# Mutations in a minibinder against a DUF1987 domain-containing protein

The target was a DUF1987 domain-containing protein from a Bacteroidota bacterium.

Target sequence: MEKAIYFDATEDTPKVVLDKEKMKFEISGRSLPEDAEKFYETALNWMRNYANEPSSFTDFNINLEYFNSGSVKQVLKILITLEKVVKNGGKVSITWFYNQDDELMEIKGQEIKSILKIPFHLKIIE

Starting binder: MFDEEKFERLAEKSTELMKAGTDHSDVLEFVLDHLDDGKDNFESIIEYLLRIAELWDAVQAEMRAAGLPVASDNQ

Computed backbone of the complex, before any changes:
């Protein structure tokens, strides 16, 4: 298993925490990278490897204020690896946070929830 | 932008994958790999995937009704 990932947030890129030992799985902030595939490459590879030997429970937190079209593709690929976690015997939960006044982010969360075949919960941030 | 002809081609290939027993996650990844970030914005990417998710449910139901093997549930 590769070492945990701890990427600090910047103005245009989110915080990314992927840590099996501490059971922390988070992408939060603003996701506007110029090259989303390159930005998310390490996180996606980490998740693909993690899914092969997952913990018994994975609670993945998404708290994005905004993300561009390139980011949506990569974030979805990351979330899709959680379906493989379930296939490999882990239980999963996704929590999609959205600000009370952000109806668009709530709608985006509902749409992604309907696409995935894993427990997916929307939670308001007040 | 969402393109109905592109969707029809993705749907045909996705159906072939689904009937071959391909896992749900692999079908979604196949679809994502065929979407162009420069031409497909957030809304179109989601619309393709929503339409594919509906297709998945319909194909699994058809296969189950016909007594054919269905892909494992992700539960």
């Amino acid at each position: 298993m590769e070492k945990a990932i701890y990427f600090d947030a910047t103005e245009d890129t989110p915080k990314v925490v992927l840590d099996k030992e501490k059971m922390k799985f988070e992408i939060s902030g603003r996701s506007l990278p110029e090259d989303a595939e390159k930005f998310y490459e390490t996180a996606l590879n980490w998740m693909r490897n993690y899914a092969n030997e997952p913990s018994s429970f994975t609670d993945f937190n998404i708290n994005l204020e905004y993300f561009n079209s390139g980011s949506v593709k990569q974030v979805l690929k990351i979330l899709i690896t959680l379906e493989k976690v379930v296939k490999n015997g882990g239980k999963v939960s996704i929590t999609w946070f959205y600000n009370q006044d952000d109806e668009l982010m709530e709608i985006k969360g509902q749409e992604i929830k309907s696409i995935l075949k894993i427990p997916f919960h929307l939670k308001i941030i007040e | 932008m969402f393109d109905e002809e592109k969707f029809e081609r993705l749907a045909e290939k996705s159906t072939e994958l689904m009937k071959a027993g391909t896992d749900h996650s692999d079908v979604l990844e196949f679809v994502l790999d065929h979407l162009d970030d420069g031409k497909d914005n957030f809304e179109s990417i989601i619309e393709y995937l929503l339409r594919i998710a509906e297709l998945w449910d319909a194909v699994q139901a058809e296969m189950r009704a016909a007594g054919l093997p269905v892909a494992s549930d992700n539960q």

All structures and outcomes described here were computed predictions, unverified by experiment.

## Serine 25 to alanine, aspartate 26 to glutamate

Against the target, the Ala25/Glu26 form of the binder was predicted to perform on a par with the starting design. In the binder's second helix, Ala25 kept the backbone hydrogen bond to target Glu83 but lost serine's packing against Glu83 and Lys84. Glu26 gave up aspartate's salt bridge to target Lys84, suggesting that this bridge was dispensable. The starting design remained the best design so far.

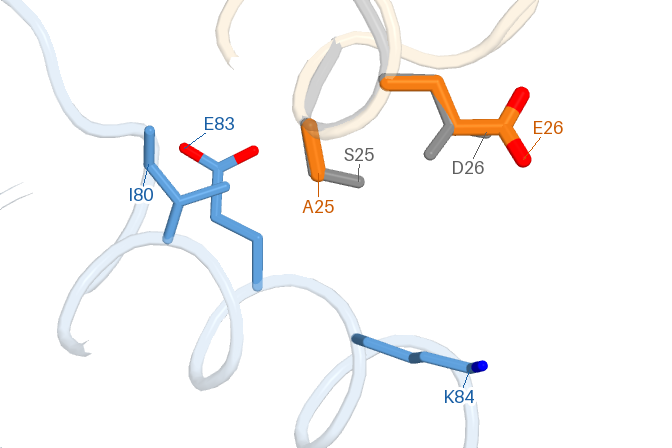
Serine 25 to alanine and aspartate 26 to glutamate near target Ile80, Glu83 and Lys84, with old side chains gray, new ones orange and target residues blue. Dashes in these pictures mark polar contacts in a single prediction; the text goes by what most predictions agree on, which may be fewer bonds.

## Glutamate 29 to phenylalanine, leucine 50 to lysine

Where the binder received Phe29 and Lys50, its predicted affinity climbed. In helix 2, Phe29 traded a salt bridge to target Arg48 for packing against Lys77, Ile80, Thr81 and Lys84, whose hydrocarbon portions can accommodate a ring. In helix 3, Lys50 preserved leucine's contact with target Ile115 and added a salt bridge to Glu111. Either mutation could have supplied the gain, and both were carried forward in the new best design so far.

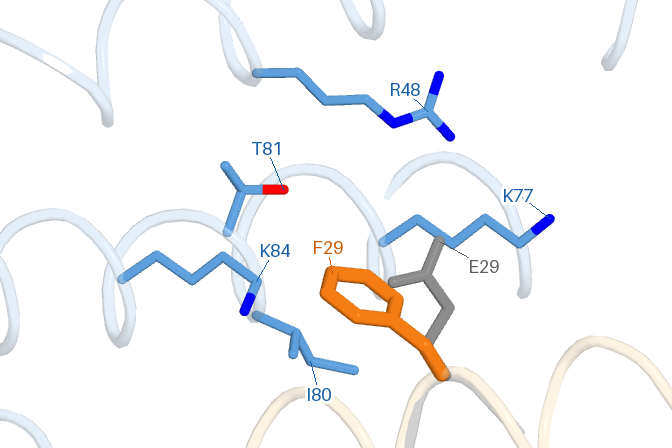
Glutamate 29 to phenylalanine, with target Arg48, Lys77, Ile80, Thr81 and Lys84.

## Histidine 24 to glutamate, serine 25 to phenylalanine

With Glu24 and Phe25 in binder helix 2, the modelled interface became far weaker than in the best design so far. Both positions lost their hydrogen bonds to target Glu83. Glu24 paired with target Lys117, while binder Asp57 lost its own bridge to that lysine. Phe25 packed against target Glu83 and Lys117 but may have been too bulky to let the backbone approach. Neither mutation was kept.

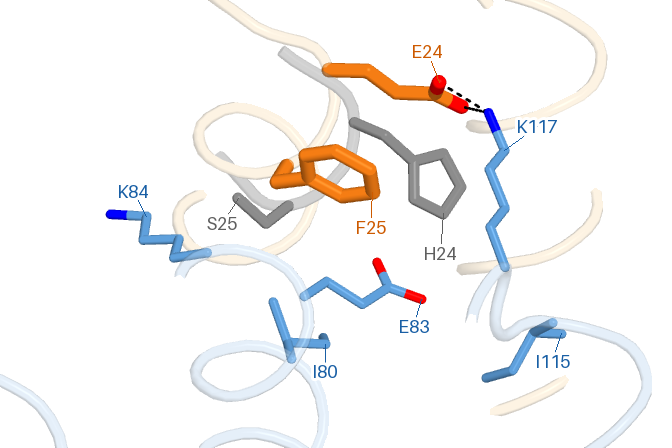
Histidine 24 to glutamate and serine 25 to phenylalanine, with target Glu83, Lys84 and Lys117.

## Aspartate 73 to tryptophan, asparagine 74 to glutamine

The Trp73/Gln74 form was expected to perform about as well as the best design so far. Neither original residue, in the binder's terminal loop, had held a steady contact in that design. Trp73 lay against target Glu83, Val86, Lys87 and Lys117, and Gln74 against Lys117. However, binder Asp23 lost its salt bridges to target Lys84 and Lys87, possibly cancelling any benefit. The variant was set aside.

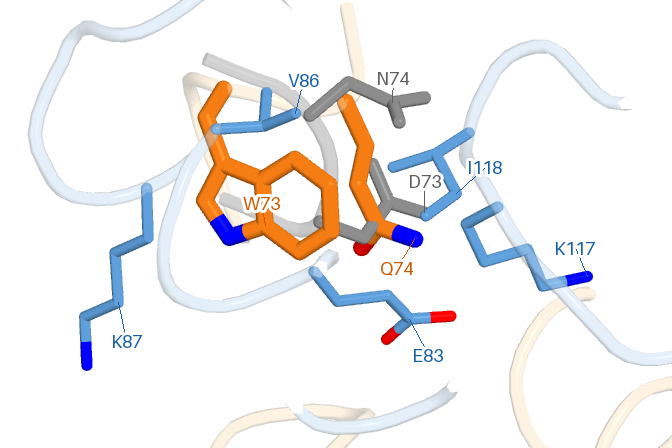
Aspartate 73 to tryptophan and asparagine 74 to glutamine near target Glu83, Val86, Lys87 and Lys117, with the old binder overlaid on the new pose.

## Leucine 32 to aspartate, asparagine 41 to arginine

Where Asp32 and Arg41 entered the binder, computed affinity fell steeply. Leu32, in helix 2, had packed against target Leu76 and Lys77 and hydrogen-bonded to Lys73 through its backbone. Aspartate replaced all of this with a salt bridge to Lys73, probably poor compensation for the nonpolar cover. In the following loop, Asn41 had only grazed target Ser69, and arginine found no steady partner. Both mutations were dropped.

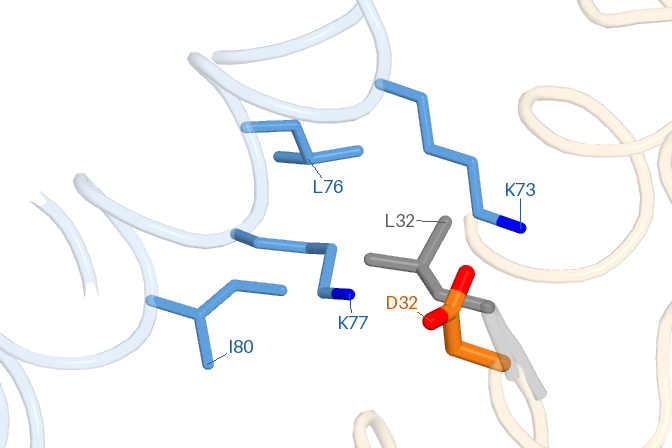
Leucine 32 to aspartate, with target Lys73, Leu76, Lys77 and Ile80.

## Aspartate 33 to asparagine, glutamine 75 to methionine

With Asn33 and Met75, the predicted interface became neither stronger nor weaker. In binder helix 2, Asn33 turned the salt bridge to target Lys77 into a hydrogen bond, while the terminal Met75 gained packing against target Lys117. A neutral polar partner may have sufficed for Lys77, or the two effects may have balanced. The best design so far was unchanged.

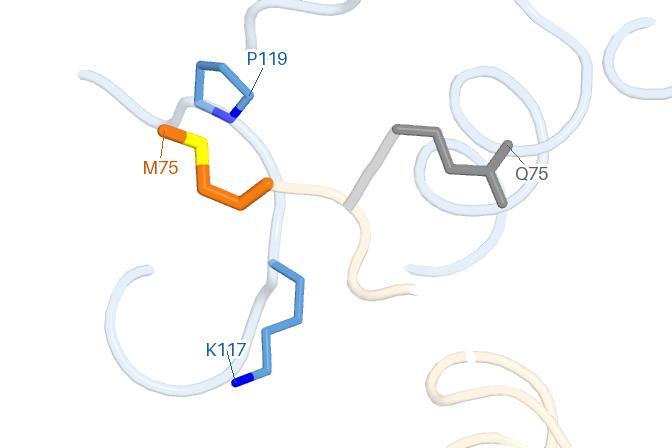
Glutamine 75 to methionine near target Lys117 and Pro119, with the old binder overlaid on the new pose.

## Serine 25 to glutamine, isoleucine 46 to leucine

The Gln25/Leu46 form was predicted to perform worse than the best design so far. Binder Gln25 retained the contacts with target Glu83 but lost serine's hydrogen bond to Lys84. In helix 3, Leu46 left target Ile115 and packed against Leu76, Lys108 and Glu111. Extra length at position 25 or altered branching at 46 may have disturbed the fit, and neither was retained.

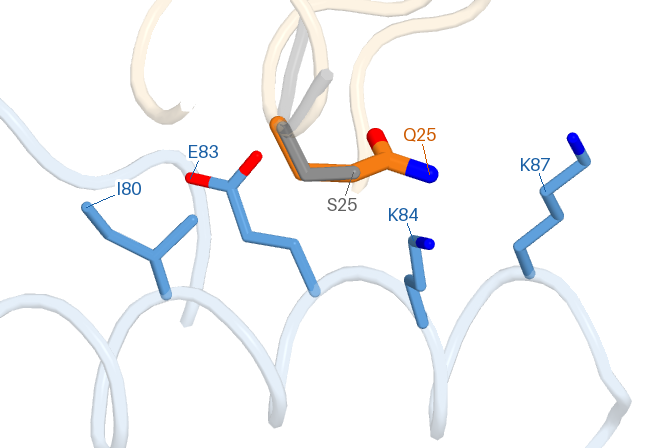
Serine 25 to glutamine, with target Ile80, Glu83, Lys84 and Lys87.

## Leucine 32 to phenylalanine, phenylalanine 42 to asparagine

Where the binder carried Phe32 and Asn42, modelled affinity slipped. Phe32 added packing against target Ile80 but lost the backbone hydrogen bond to Lys73. In helix 3, Phe42 had contacted target Phe67, Val72, Lys108, Glu111 and Ile112; the smaller, polar asparagine touched only Leu104 and Lys108, hydrogen-bonding to the latter. The binder shifted on the target, perhaps because it had lost an aromatic anchor. The variant was discarded.

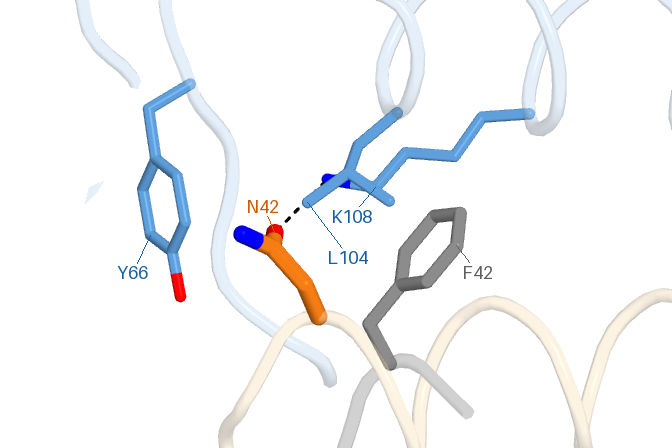
Phenylalanine 42 to asparagine near target Tyr66, Leu104 and Lys108, with the old binder overlaid on the new pose.

## Phenylalanine 29 to methionine, leucine 49 to isoleucine

With Met29 and Ile49 in the binder, the computed interface weakened. Met29 still reached target Lys77 and Ile80 but no longer Thr81 or Lys84, suggesting that a flexible chain covered this patch less well than a flat ring. In helix 3, Ile49 packed against target Ile115 as leucine had. Neither mutation was carried forward.

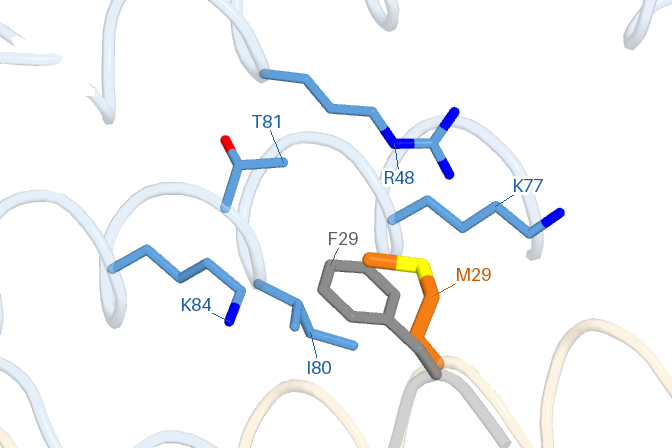
Phenylalanine 29 to methionine, with target Lys77, Ile80, Thr81 and Lys84.

## Serine 25 to alanine, alanine 53 to threonine

The Ala25/Thr53 form was predicted to outperform the best design so far. Binder Ala25 kept the backbone hydrogen bond to target Glu83 and packed against Lys84 instead of hydrogen-bonding to it. In helix 3, Thr53 brushed target Ile115 and Lys117, where alanine had made no steady contact. These small differences did not clearly explain the gain, although alanine generally favors helix formation. This variant became the best design so far.

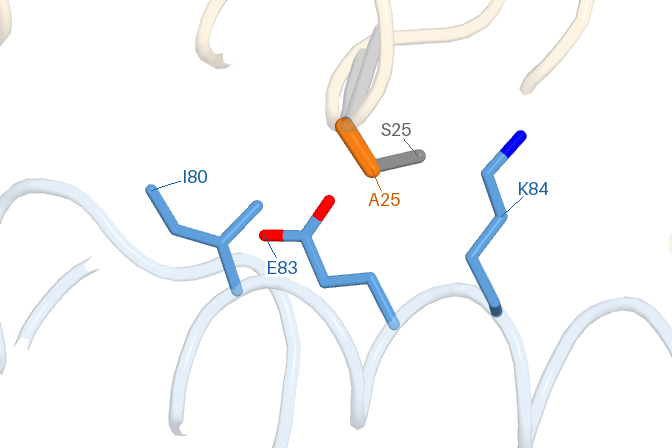
Serine 25 to alanine, with target Ile80, Glu83 and Lys84.

## Aspartate 23 to glutamine, leucine 28 to tryptophan

Where Gln23 and Trp28 were introduced, the binder's expected affinity declined. In the loop before helix 2, Gln23 merely packed against target Lys87, forfeiting salt bridges to Lys84 and Lys87. Trp28 extended leucine's contact with target Ile80 to Leu76, Ile115 and Leu116, but binder Ile46 and Lys50 both lost touch with target Glu111. The large ring may have crowded helix 3. Both mutations were abandoned.

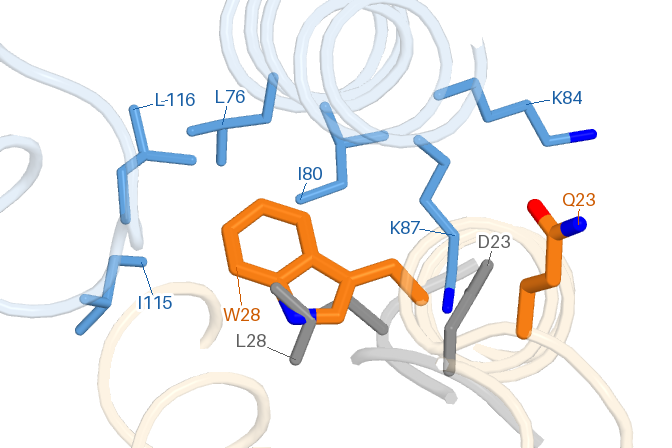
Aspartate 23 to glutamine and leucine 28 to tryptophan, with target Leu76, Ile80, Lys84, Lys87, Ile115 and Leu116.

## Leucine 32 to phenylalanine, aspartate 37 to glutamine

With Phe32 and Gln37, the predicted interface became weaker. Binder Phe32 gained packing against target Leu76 and Ile80 but again lost the backbone hydrogen bond to Lys73. In the adjoining loop, Gln37 lost aspartate's salt bridge to that lysine, and binder Leu35 lost its backbone bond to it. Extra packing apparently could not replace this polar network, and the variant was not adopted.

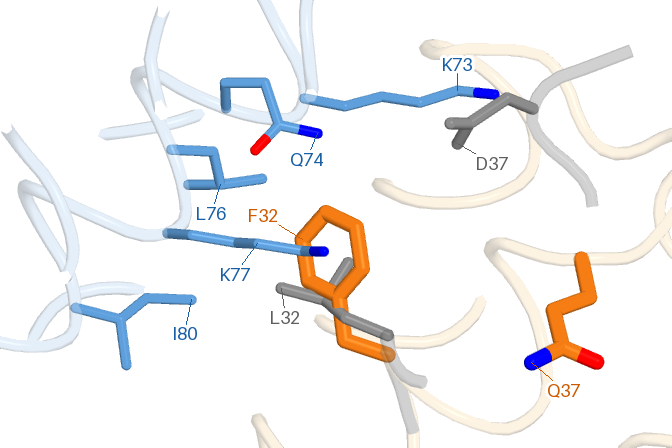
Leucine 32 to phenylalanine and aspartate 37 to glutamine, with target Lys73, Leu76, Lys77 and Ile80.

## Alanine 25 to valine, phenylalanine 29 to glutamine

The Val25/Gln29 form was computed to perform far worse than the best design so far. Binder Val25 packed against target Ile80 and Glu83 without the backbone hydrogen bond, perhaps because its branched side chain needed more room. Gln29 hydrogen-bonded to the backbone of target Lys77 and touched Ile80, but lost the ring's packing against Lys77 and Thr81. Neither mutation was kept.

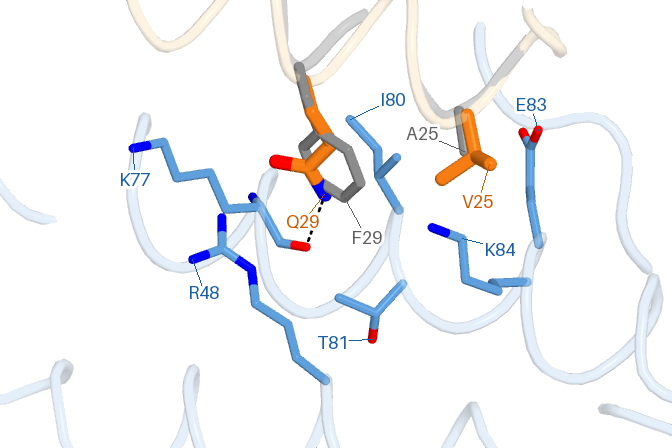
Alanine 25 to valine and phenylalanine 29 to glutamine, with target Lys77, Ile80, Thr81, Glu83 and Lys84.

## Leucine 28 to isoleucine, threonine 53 to serine

Where the binder received Ile28 and Ser53, predicted affinity slipped. Ile28 still packed against target Ile80, while Ser53 grazed target Ile115 but no longer Lys117. Binder Ile46 also lost contact with target Ile115. Subtle repacking may have been responsible, but the contacts offered no firm explanation. The variant was set aside.

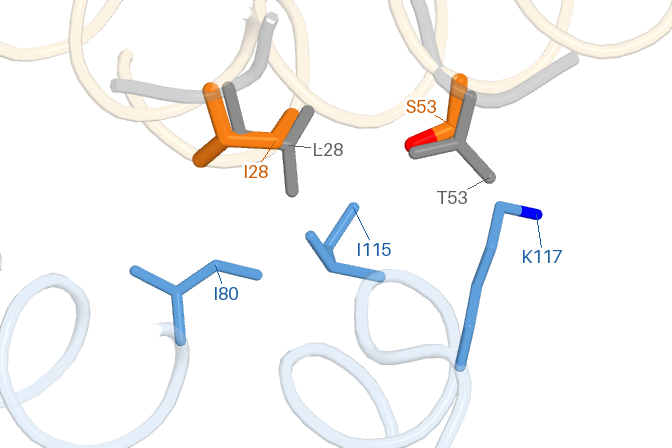
Leucine 28 to isoleucine and threonine 53 to serine, with target Ile80, Ile115 and Lys117.

## Leucine 35 to glutamine, aspartate 57 to isoleucine

With Gln35 and Ile57, the modelled interface weakened. In the binder's central loop, Gln35 added a second hydrogen bond to target Lys73, whose salt bridge passed from binder Asp37 to Asp40. In helix 3, Ile57 could not replace aspartate's salt bridge to target Lys117 and scarcely touched it, a plausible source of the loss. Both mutations were dropped.

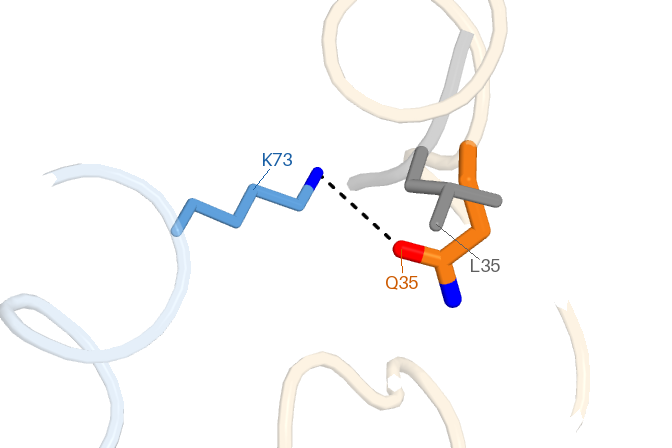
Leucine 35 to glutamine, with target Lys73.

## Isoleucine 46 to glycine, lysine 50 to phenylalanine

The Gly46/Phe50 form was predicted to fall far below the best design so far. Both binder positions lost all steady contact with the target, having previously engaged Glu111 and Ile115. Glycine offered no side chain and tends to destabilize helices, while phenylalanine had no charge to pair with glutamate. The binder shifted, losing its loop's bonds to target Lys73, and the variant was discarded.

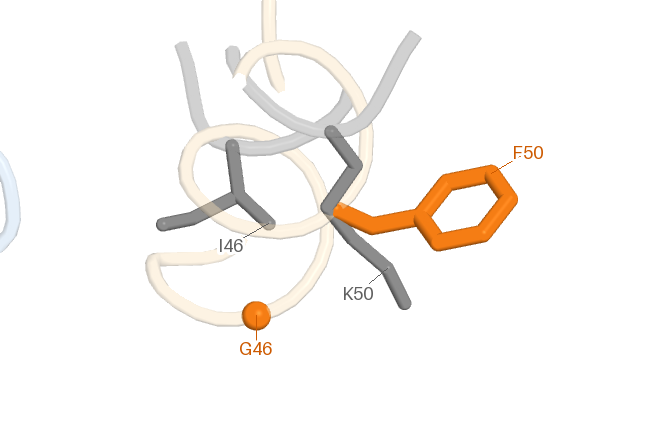
Isoleucine 46 to glycine and lysine 50 to phenylalanine, with the old binder overlaid on the new pose and no target residue near enough to draw.

## Histidine 24 to tyrosine, tryptophan 56 to glutamate

Where Tyr24 and Glu56 entered the binder, computed affinity decreased. Tyr24 preserved histidine's packing but hydrogen-bonded to the backbone of target Ile115 instead of to Glu83. In helix 3, Glu56 exchanged tryptophan's packing against target Lys117 for a salt bridge, while binder Asp57 lost its own. The new charge thus seemed only to relocate an existing interaction. Neither mutation was retained.

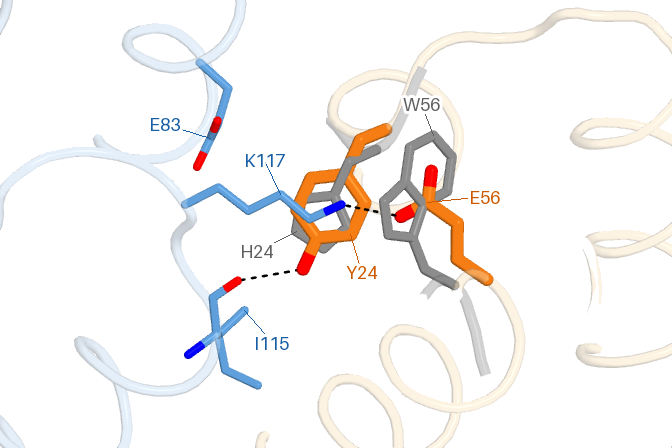
Histidine 24 to tyrosine and tryptophan 56 to glutamate, with target Glu83, Ile115 and Lys117.

## Leucine 35 to tyrosine, lysine 50 to glutamate

With Tyr35 and Glu50, the predicted interface became weaker. Binder Tyr35 lost the backbone hydrogen bond to target Lys73, and binder Asp37 lost its salt bridge there. Glu50 kept contact with target Ile115 and hydrogen-bonded to Ser114, but placed a negative charge beside Glu111, probably turning attraction into repulsion. The best design so far was unchanged.

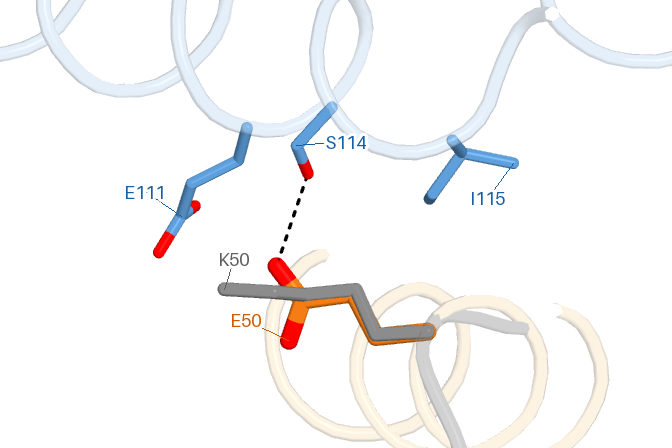
Lysine 50 to glutamate, with target Glu111, Ser114 and Ile115.

## Histidine 24 to asparagine, alanine 25 to proline

The Asn24/Pro25 form was expected to perform worse than the best design so far. Binder Asn24 touched only target Lys117, losing histidine's contacts with Glu83. Pro25 packed against target Glu83 and Lys84 but had no backbone amide hydrogen to donate. Losing both hydrogen bonds to Glu83 probably contributed, and the variant was not adopted.

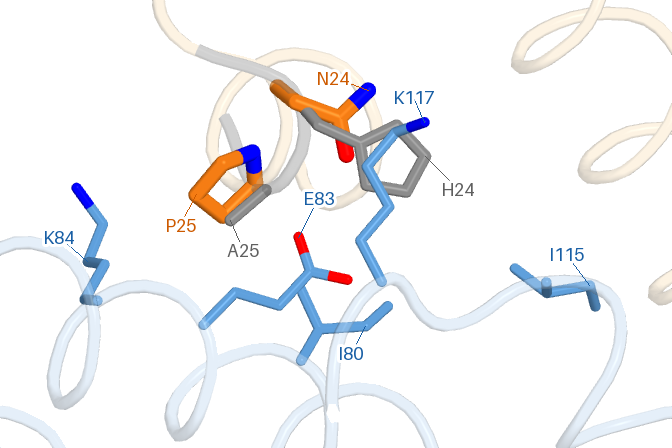
Histidine 24 to asparagine and alanine 25 to proline, with target Glu83, Lys84 and Lys117.

## The final design and what the target favored

The best design overall combined serine 25 to alanine, glutamate 29 to phenylalanine, leucine 50 to lysine and alanine 53 to threonine. It was predicted to bind better than the starting design, with a confidently modelled interface.

Final binder: MFDEEKFERLAEKSTELMKAGTDHADVLFFVLDHLDDGKDNFESIIEYLKRITELWDAVQAEMRAAGLPVASDNQ

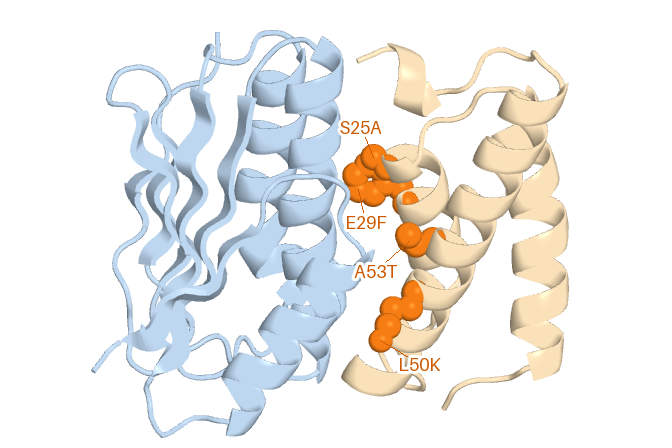
The whole final complex, with the target pale blue, the binder pale orange and side chains differing from the start as orange spheres.

Because mutations came in pairs, preferences at single positions remained inferences. The predictions favored a nonpolar center on the binder: Leu28 and Phe29 against target Ile80, Leu32 against Lys73 and Lys77, aromatic Phe42 against Phe67, Val72 and Ile112, and Ile46 and Leu49 against Ile115. Around it, they favored binder His24 and a small residue at position 25 to hydrogen-bond with target Glu83, Lys50 opposite Glu111, and acidic residues at 23, 37 and 57 facing target Lys84/Lys87, Lys73 and Lys117, respectively.

The predictions disfavored larger side chains or proline at binder position 25, bulky rings at 28 and 32, polar replacements at 29, 32 and 42, glycine at 46 and negative charge at 50. Added contacts from the binder's tail brought no net predicted gain, and new packing generally did not pay when established hydrogen bonds or salt bridges to target Lys73, Glu83 or Glu111 were lost.